Shaping a minibinder against a DUF4440 domain

The binder in this study covers a mixed surface on a DUF4440 domain-containing protein from Cytophagales: part of a helix, neighboring strands and several loops, including the tail of the chain. Structures and outcomes alike are computed, not measured, with each change judged by how a prediction model rates the interface.

Target sequence: MPTTATSIRDEIRRANDTFEASFARGDSAAIARLYTDGGVVLPTGMEPIQGTAGIQAFWQGAMEMGIKQVKLKTREVEELEDTAIELGNYTLFAGNGQQIDQGKYMVVWKEQGGHWKLHQDIWNTNIPAAS

Starting binder: MSDDEREREIRRKFRRALAFFKEHGAAMINVFQFRFKELATEAARLGRKRLIRELLEELKENIDPEFKKVVEHLEDFAEDLLEDVDRGRVRRRR

In silico complex, binder last:
Amino acid sequence: MPTTATSIRDEIRRANDTFEASFARGDSAAIARLYTDGGVVLPTGMEPIQGTAGIQAFWQGAMEMGIKQVKLKTREVEELEDTAIELGNYTLFAGNGQQIDQGKYMVVWKEQGGHWKLHQDIWNTNIPAAS
Amino acid sequence: MSDDEREREIRRKFRRALAFFKEHGAAMINVFQFRFKELATEAARLGRKRLIRELLEELKENIDPEFKKVVEHLEDFAEDLLEDVDRGRVRRRR
């Protein structure tokens, strides 16, 4: 039976819109729900953080560090049957609208419960740490 | 909000940021640098030189040696702020 499907790129944009909106309102639980149950984030300089509770705590800490807005810009999406790979750029903003970081990310997307969710999420900054 | 209450808030925000950075390291290093500069600047706008030195001392005592260049950069920033407070340049920006 064919299903009426939103394209994977539309699903990714919708999830990224939700990520951005949830970050702006300080809702780390909503962000964590965008990941699969076994989802993982891969921050520089530490072991992978796996699972909903760990991912929520990580993004909550990022919010408390002073990040008030995240902008995500999809560059490429490659769909591989039950998997999609997104390459994109991110920008982070403080509460006064000042840009505090920008970089690039890669996300492996998987379908869970009829929805595409973030499964593996890795990023790194384009900005050197010290001048 | 009184200046004393603002000072306590600066201290609280810094300690949260420092704790997060100690646990998550390089992943948020640029965000942490921004946060330190933001809070030190707020302290400078209050004329609270001792608070600026306190933030710097806690930074130096709690950050892993692999981030030495970051600490030196933030120390230079804080020293410039202290000089600006002494010369009355920061308070005009409130």

The 94-residue starting binder has no reliable predicted placement on the target. It is the first running best, and each design changes the running best of the moment.

1. What does Arg35Tyr do in the binder's second helix? Result: The calculation disfavors it. An aromatic ring replaces a positive charge, but neither version docks convincingly, so contacts cannot explain the loss.

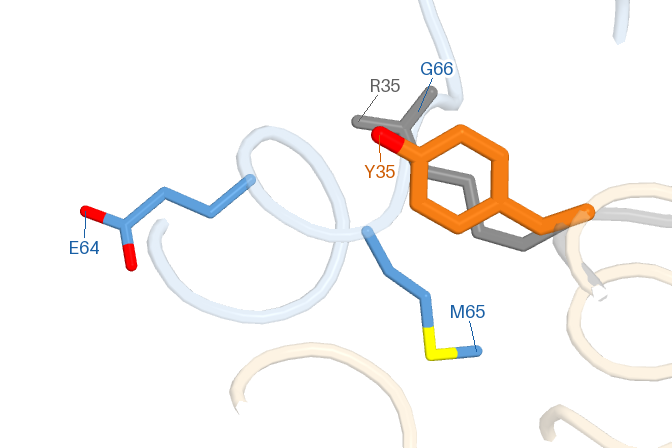
Arg35Tyr near target Glu64, Met65 and Gly66, with the old side chain gray, the new one orange and target residues blue. Here and below, any dashes link polar atoms that lie close in one sampled model; the discussion ignores those that don't recur across predictions.

2. How does Phe21Tyr fare in the first helix? Result: It is inferior by the score. The ring gains a hydroxyl, and the binder's position remains uncertain.

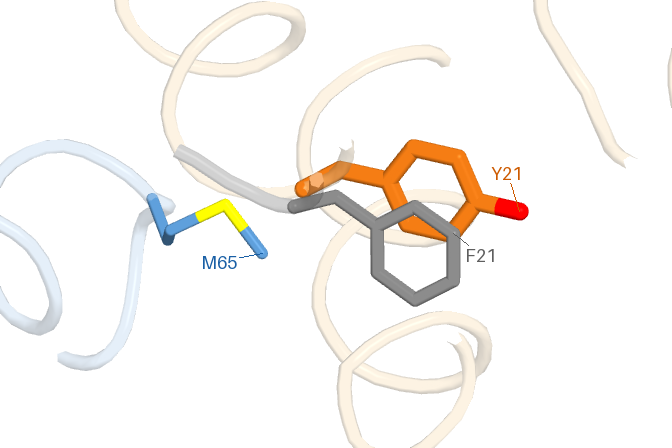
Phe21Tyr beside target Met65.

3. What about Ile29Tyr + His73Lys, in the second and fourth helices? Result: This pair is disfavored. With no dependable complex to inspect, neither change can be singled out.

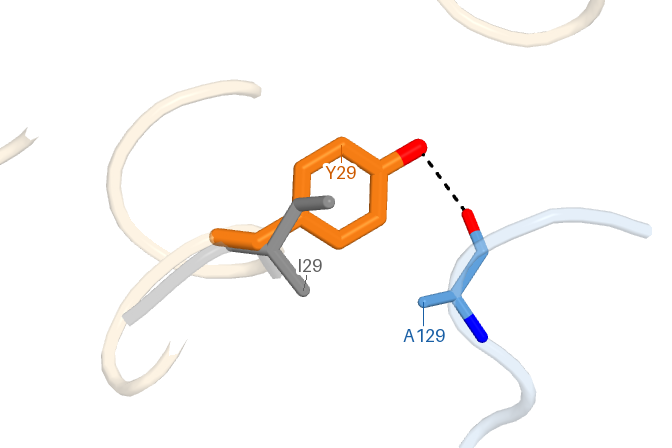
Ile29Tyr beside target Ala129.

4. What comes of Ala17Lys + Phe20Trp + Ala27Arg + Arg35Lys? Result: The score rates it inferior. Added bulk and positive charge in the first two helices leave the placement unresolved, and the starting sequence remains the running best.

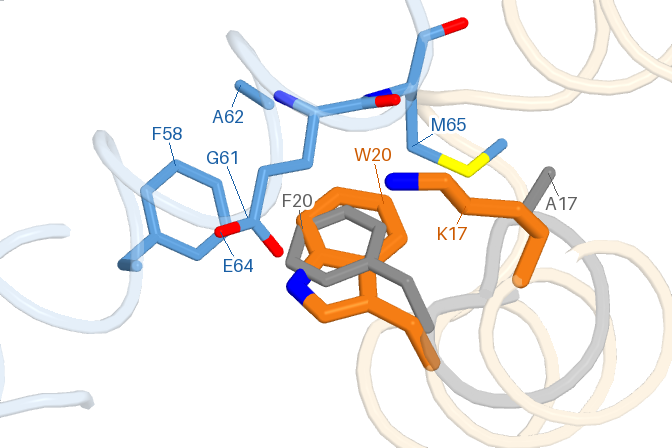
Phe20Trp and Ala17Lys near target Phe58, Ala62, Glu64 and Met65.

5. How does His24Phe + Ile29Tyr compare? Result: It is favored by the calculation and becomes the running best. The binder now has a credible position. Phe24, in the loop after the first helix, rests against target Met46, Ile49 and Phe58, while Tyr29 grazes target Ala129. That greasy patch plausibly suits phenylalanine better than the more polar histidine. Tyr29 also appeared in design 3, which points toward Phe24, though neither change is tested alone.

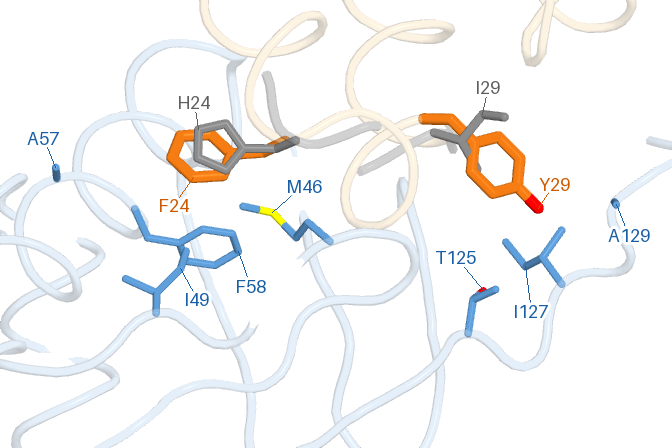
His24Phe and Ile29Tyr with target Met46, Ile49, Phe58 and Ala129.

6. What happens with Arg16Ser + Ala27Glu? Result: The calculation strongly disfavors it. In the running best, first-helix Arg16 forms a salt bridge with target Glu64. Second-helix Ala27 nestles against target Pro43 and Phe58, its backbone hydrogen-bonded to that of Thr44. The pair removes the bridging charge and puts an acid in a snug spot, and the model no longer places the binder reliably.

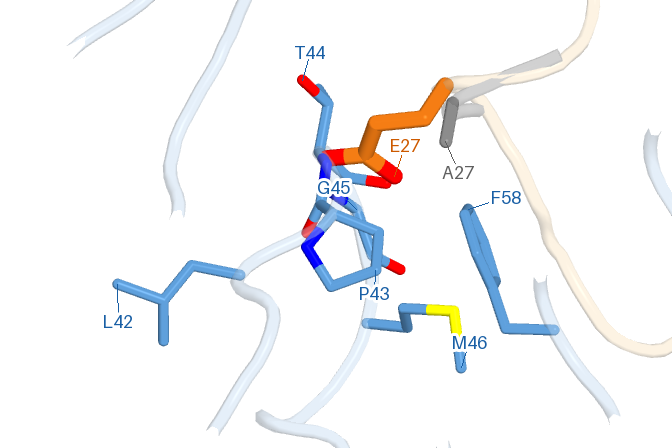
Ala27Glu near target Pro43, Thr44 and Phe58.

7. And Ala27Glu alone? Result: It is far inferior by the score. The docking becomes uncertain even with Arg16 intact. In this background, a long, charged side chain apparently fits poorly where alanine sat against target Pro43 and Phe58.

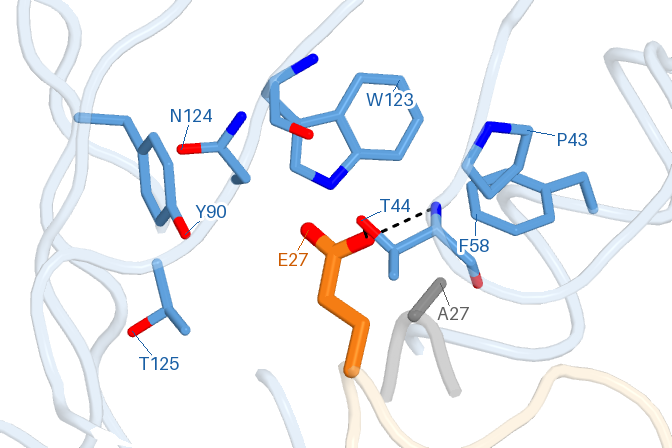
Ala27Glu with target Pro43, Thr44, Phe58 and Trp123.

8. Where does Ala27Glu + Phe67Tyr land? Result: This too is heavily disfavored. Binder Phe67 lies in a loop without lasting target contact, and giving it a hydroxyl does not restore a trustworthy complex.

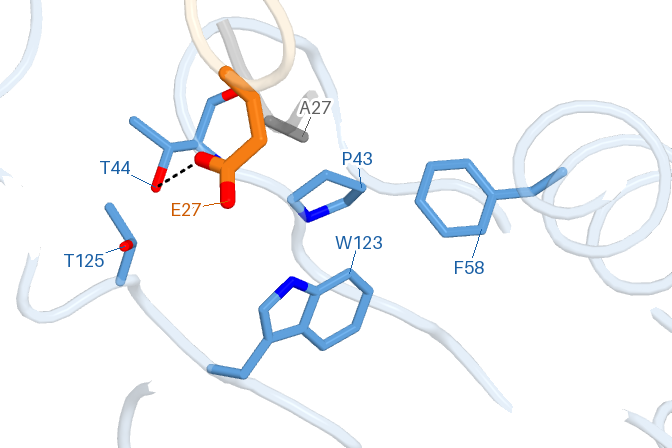
Ala27Glu among target Pro43, Thr44, Phe58, Trp123 and Thr125.

9. What does Gly25Pro + Ala27Glu + Phe67Tyr + His73Lys do? Result: It is far superior by the score, and the whole set enters the running best. Glu27 now lies against target Pro43 and Trp123 and hydrogen-bonds to Thr44, including its backbone. Binder Phe20 shifts from target Gln60 and Glu64 onto Phe58 and Ala62, and Phe24 also reaches Pro43. Pro25 and Tyr67 make no consistent contact, and Lys73 only brushes target Ala130.

The additions since design 8 are Pro25 and Lys73. Replacing flexible glycine with proline may stiffen the start of the second helix and position Glu27 to find polar partners, but no design isolates that effect.

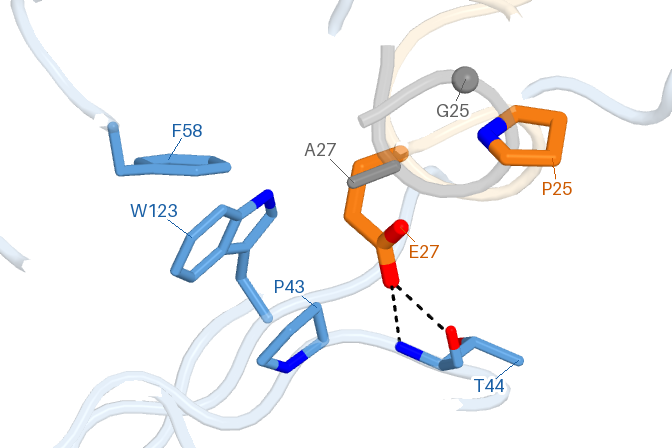
Ala27Glu and Gly25Pro near target Pro43, Thr44, Phe58 and Trp123.

10. How about Phe21Leu + Arg35His? Result: The calculation disfavors it by a wide margin, and a clear placement is lost. Phe21 only skims target Met65, whereas Arg35 hydrogen-bonds to the backbone of target Glu64 and lies along Met65 and Gly66. Histidine may be too short for that role, although losing the Phe21 ring could matter too.

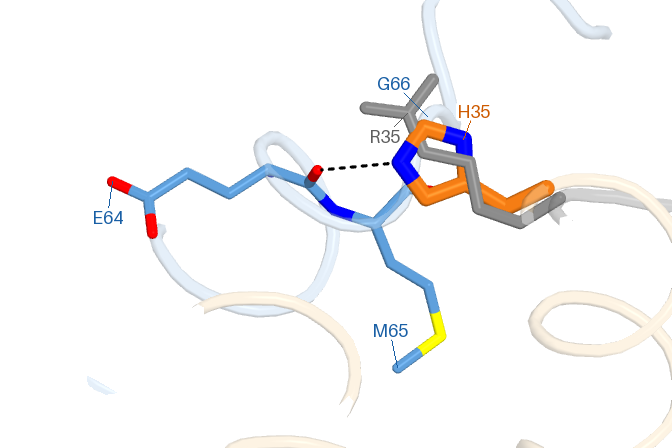
Arg35His beside target Glu64, Met65 and Gly66.

11. What is the effect of Lys69Arg in the fourth helix? Result: The score finds it far inferior. Lysine touches target Ala130 and Ser131, while arginine keeps only Ser131. Elsewhere, binder Tyr29 loses target Thr125 and Pro128, and Asn30 loses its packing on Asp101. Binder Glu27 gains a hydrogen bond to Trp123, and Met28 reaches Phe58. The broader arginine tip may disturb the fit along the target's tail, outweighing those gains.

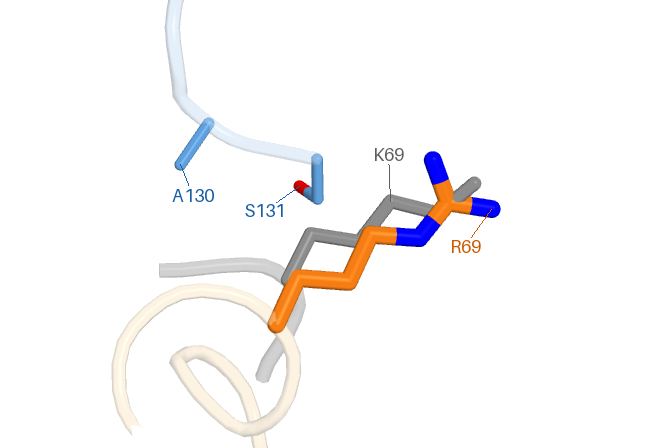
Lys69Arg next to target Ala130 and Ser131.

12. How does Ala26Tyr + Arg35Phe perform in the second helix? Result: It is strongly disfavored. Tyr26 touches target Thr44, as alanine did. Phe35 keeps target Met65 and Gly66 and adds Ala94 and Ile100, but cannot hydrogen-bond to the Glu64 backbone. Binder Ala17 gains Met65, while Asn30 again loses its packing on Asp101. Extra nonpolar contact may not repay these losses, though the bulk of Tyr26 could also be responsible.

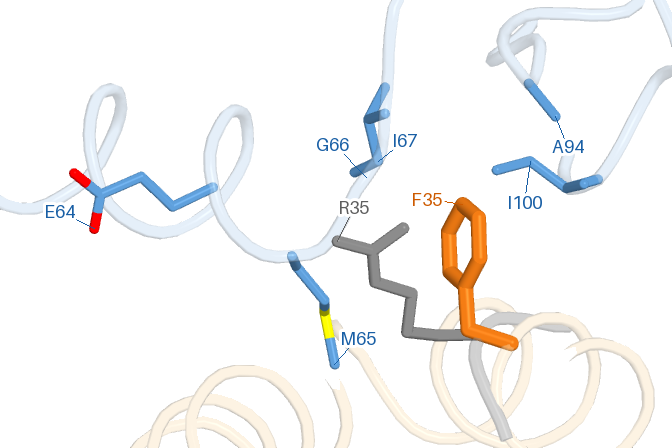
Arg35Phe with target Glu64, Met65, Gly66, Ala94 and Ile100.

13. What follows from Phe20Leu + Phe21His + Glu27Asp + Phe32Tyr? Result: By the score it is far inferior, with no dependable docking. Phe20 had covered target Phe58, Gly61, Ala62 and Met65, and Phe21 and Phe32 also met Met65. Smaller or more polar replacements may suit this hydrophobic face less well, and aspartate may fall short of target Thr44. Their separate effects are unknown.

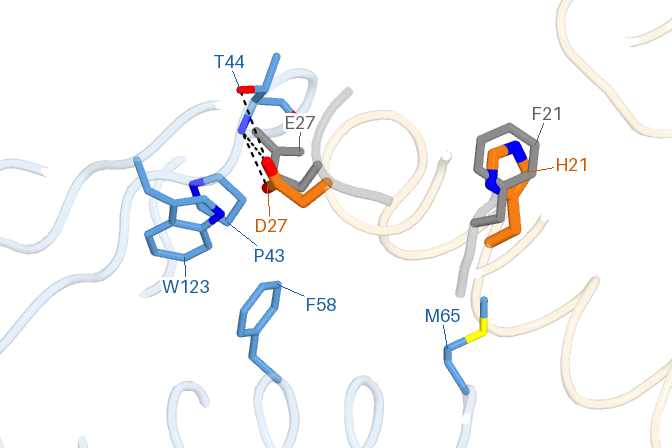
Glu27Asp and Phe21His near target Pro43, Thr44, Met65 and Trp123.

14. What does Lys73Leu do in the fourth helix? Result: The calculation is essentially indifferent, and Lys73 stays. Leucine gives up a glancing contact with target Ala130, suggesting that lysine's charge contributes little here.

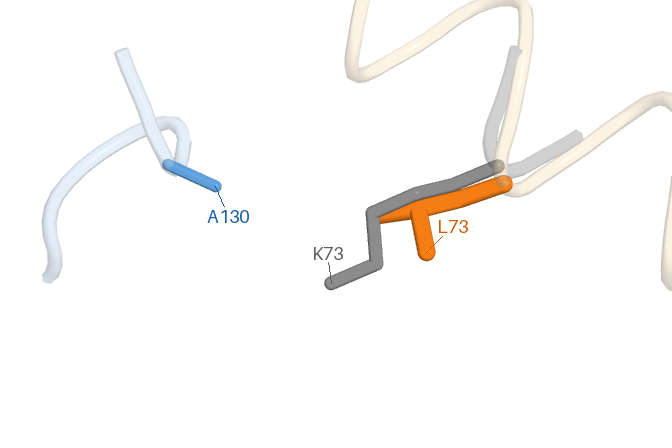
Lys73Leu beside target Ala130.

15. What about Phe24Leu + Arg35Ala? Result: The pair is sharply disfavored, and the binder's position becomes doubtful. Leucine offers less surface than the ring spanning target Pro43, Met46, Ile49 and Phe58, and alanine cannot replace arginine's hydrogen bond to the Glu64 backbone. Either loss could be decisive.

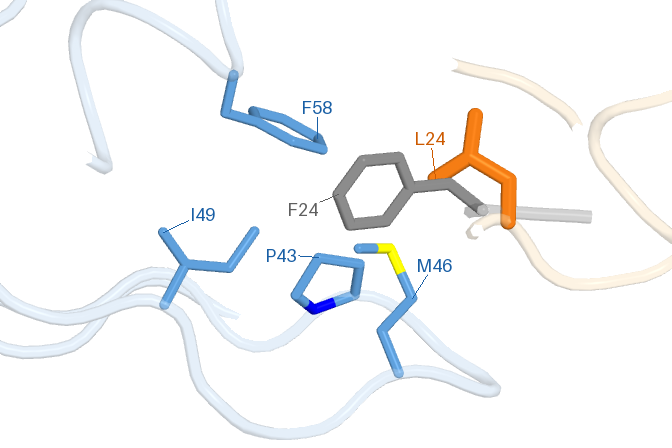
Phe24Leu against target Pro43, Met46, Ile49 and Phe58.

16. How does Glu23Leu fare at the end of the first helix? Result: It is superior by the score and is carried forward. Both side chains make only faint contact with target Met46, and binder Lys73 gains a hydrogen bond to the Ser131 backbone. A nonpolar residue may be a better neighbor for methionine, but the contacts do not clearly explain the gain.

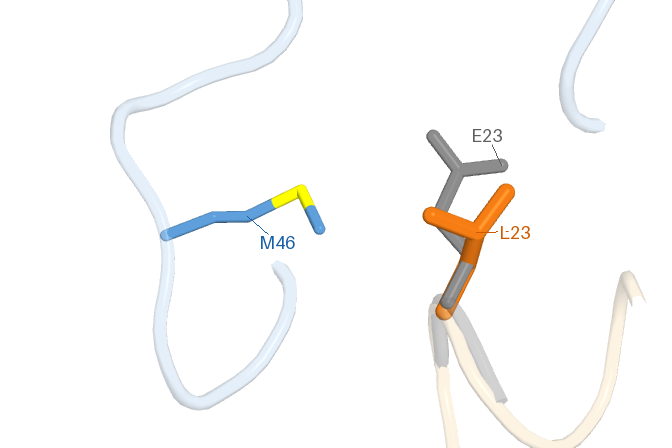
Glu23Leu beside target Met46.

Design 16 is the overall best, far superior to the start by the score and with a confidently predicted interface. It carries Glu23Leu + His24Phe + Gly25Pro + Ala27Glu + Ile29Tyr + Phe67Tyr + His73Lys.

Final binder: MSDDEREREIRRKFRRALAFFKLFPAEMYNVFQFRFKELATEAARLGRKRLIRELLEELKENIDPEYKKVVEKLEDFAEDLLEDVDRGRVRRRR

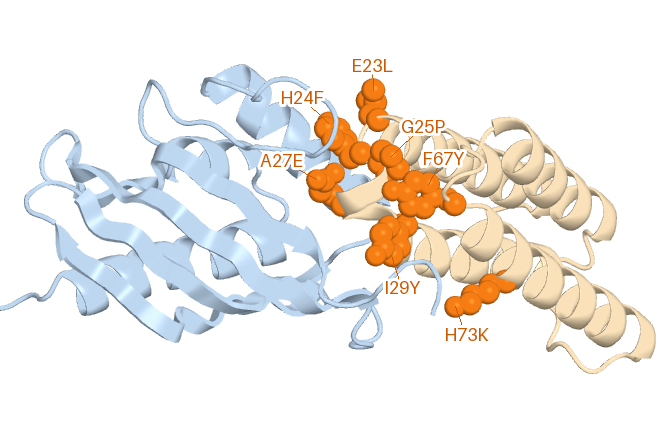
The final complex, with the target pale blue, the binder pale orange and side chains differing from the start as orange spheres.

What does this target want? The predictions favor a hydrophobic center, with binder Phe20 on the target helix around Phe58 and Phe24 on the Pro43, Met46 and Ile49 patch. Binder Met28, Val31 and Phe32 gather around target Met65, and Phe34 covers Ala94 and Ile100.

Polar contacts surround that center. Binder Arg16 pairs with target Glu64, and Arg35 reaches the same residue's backbone. Tyr29 hydrogen-bonds to the backbone of target Ile127 and Ala129, and Asn30 to Asp101 and Thr125. Glu27 engages target Thr44, but is favored only in designs that also carry Pro25 and Tyr67.

The calculations prefer leucine to glutamate at binder position 23 and accept lysine or leucine at 73. They argue against arginine at 69 and against adding Glu27 alone. Shrinking the central phenylalanines or replacing Arg35 also looks unwise, although that evidence comes mostly from combined changes.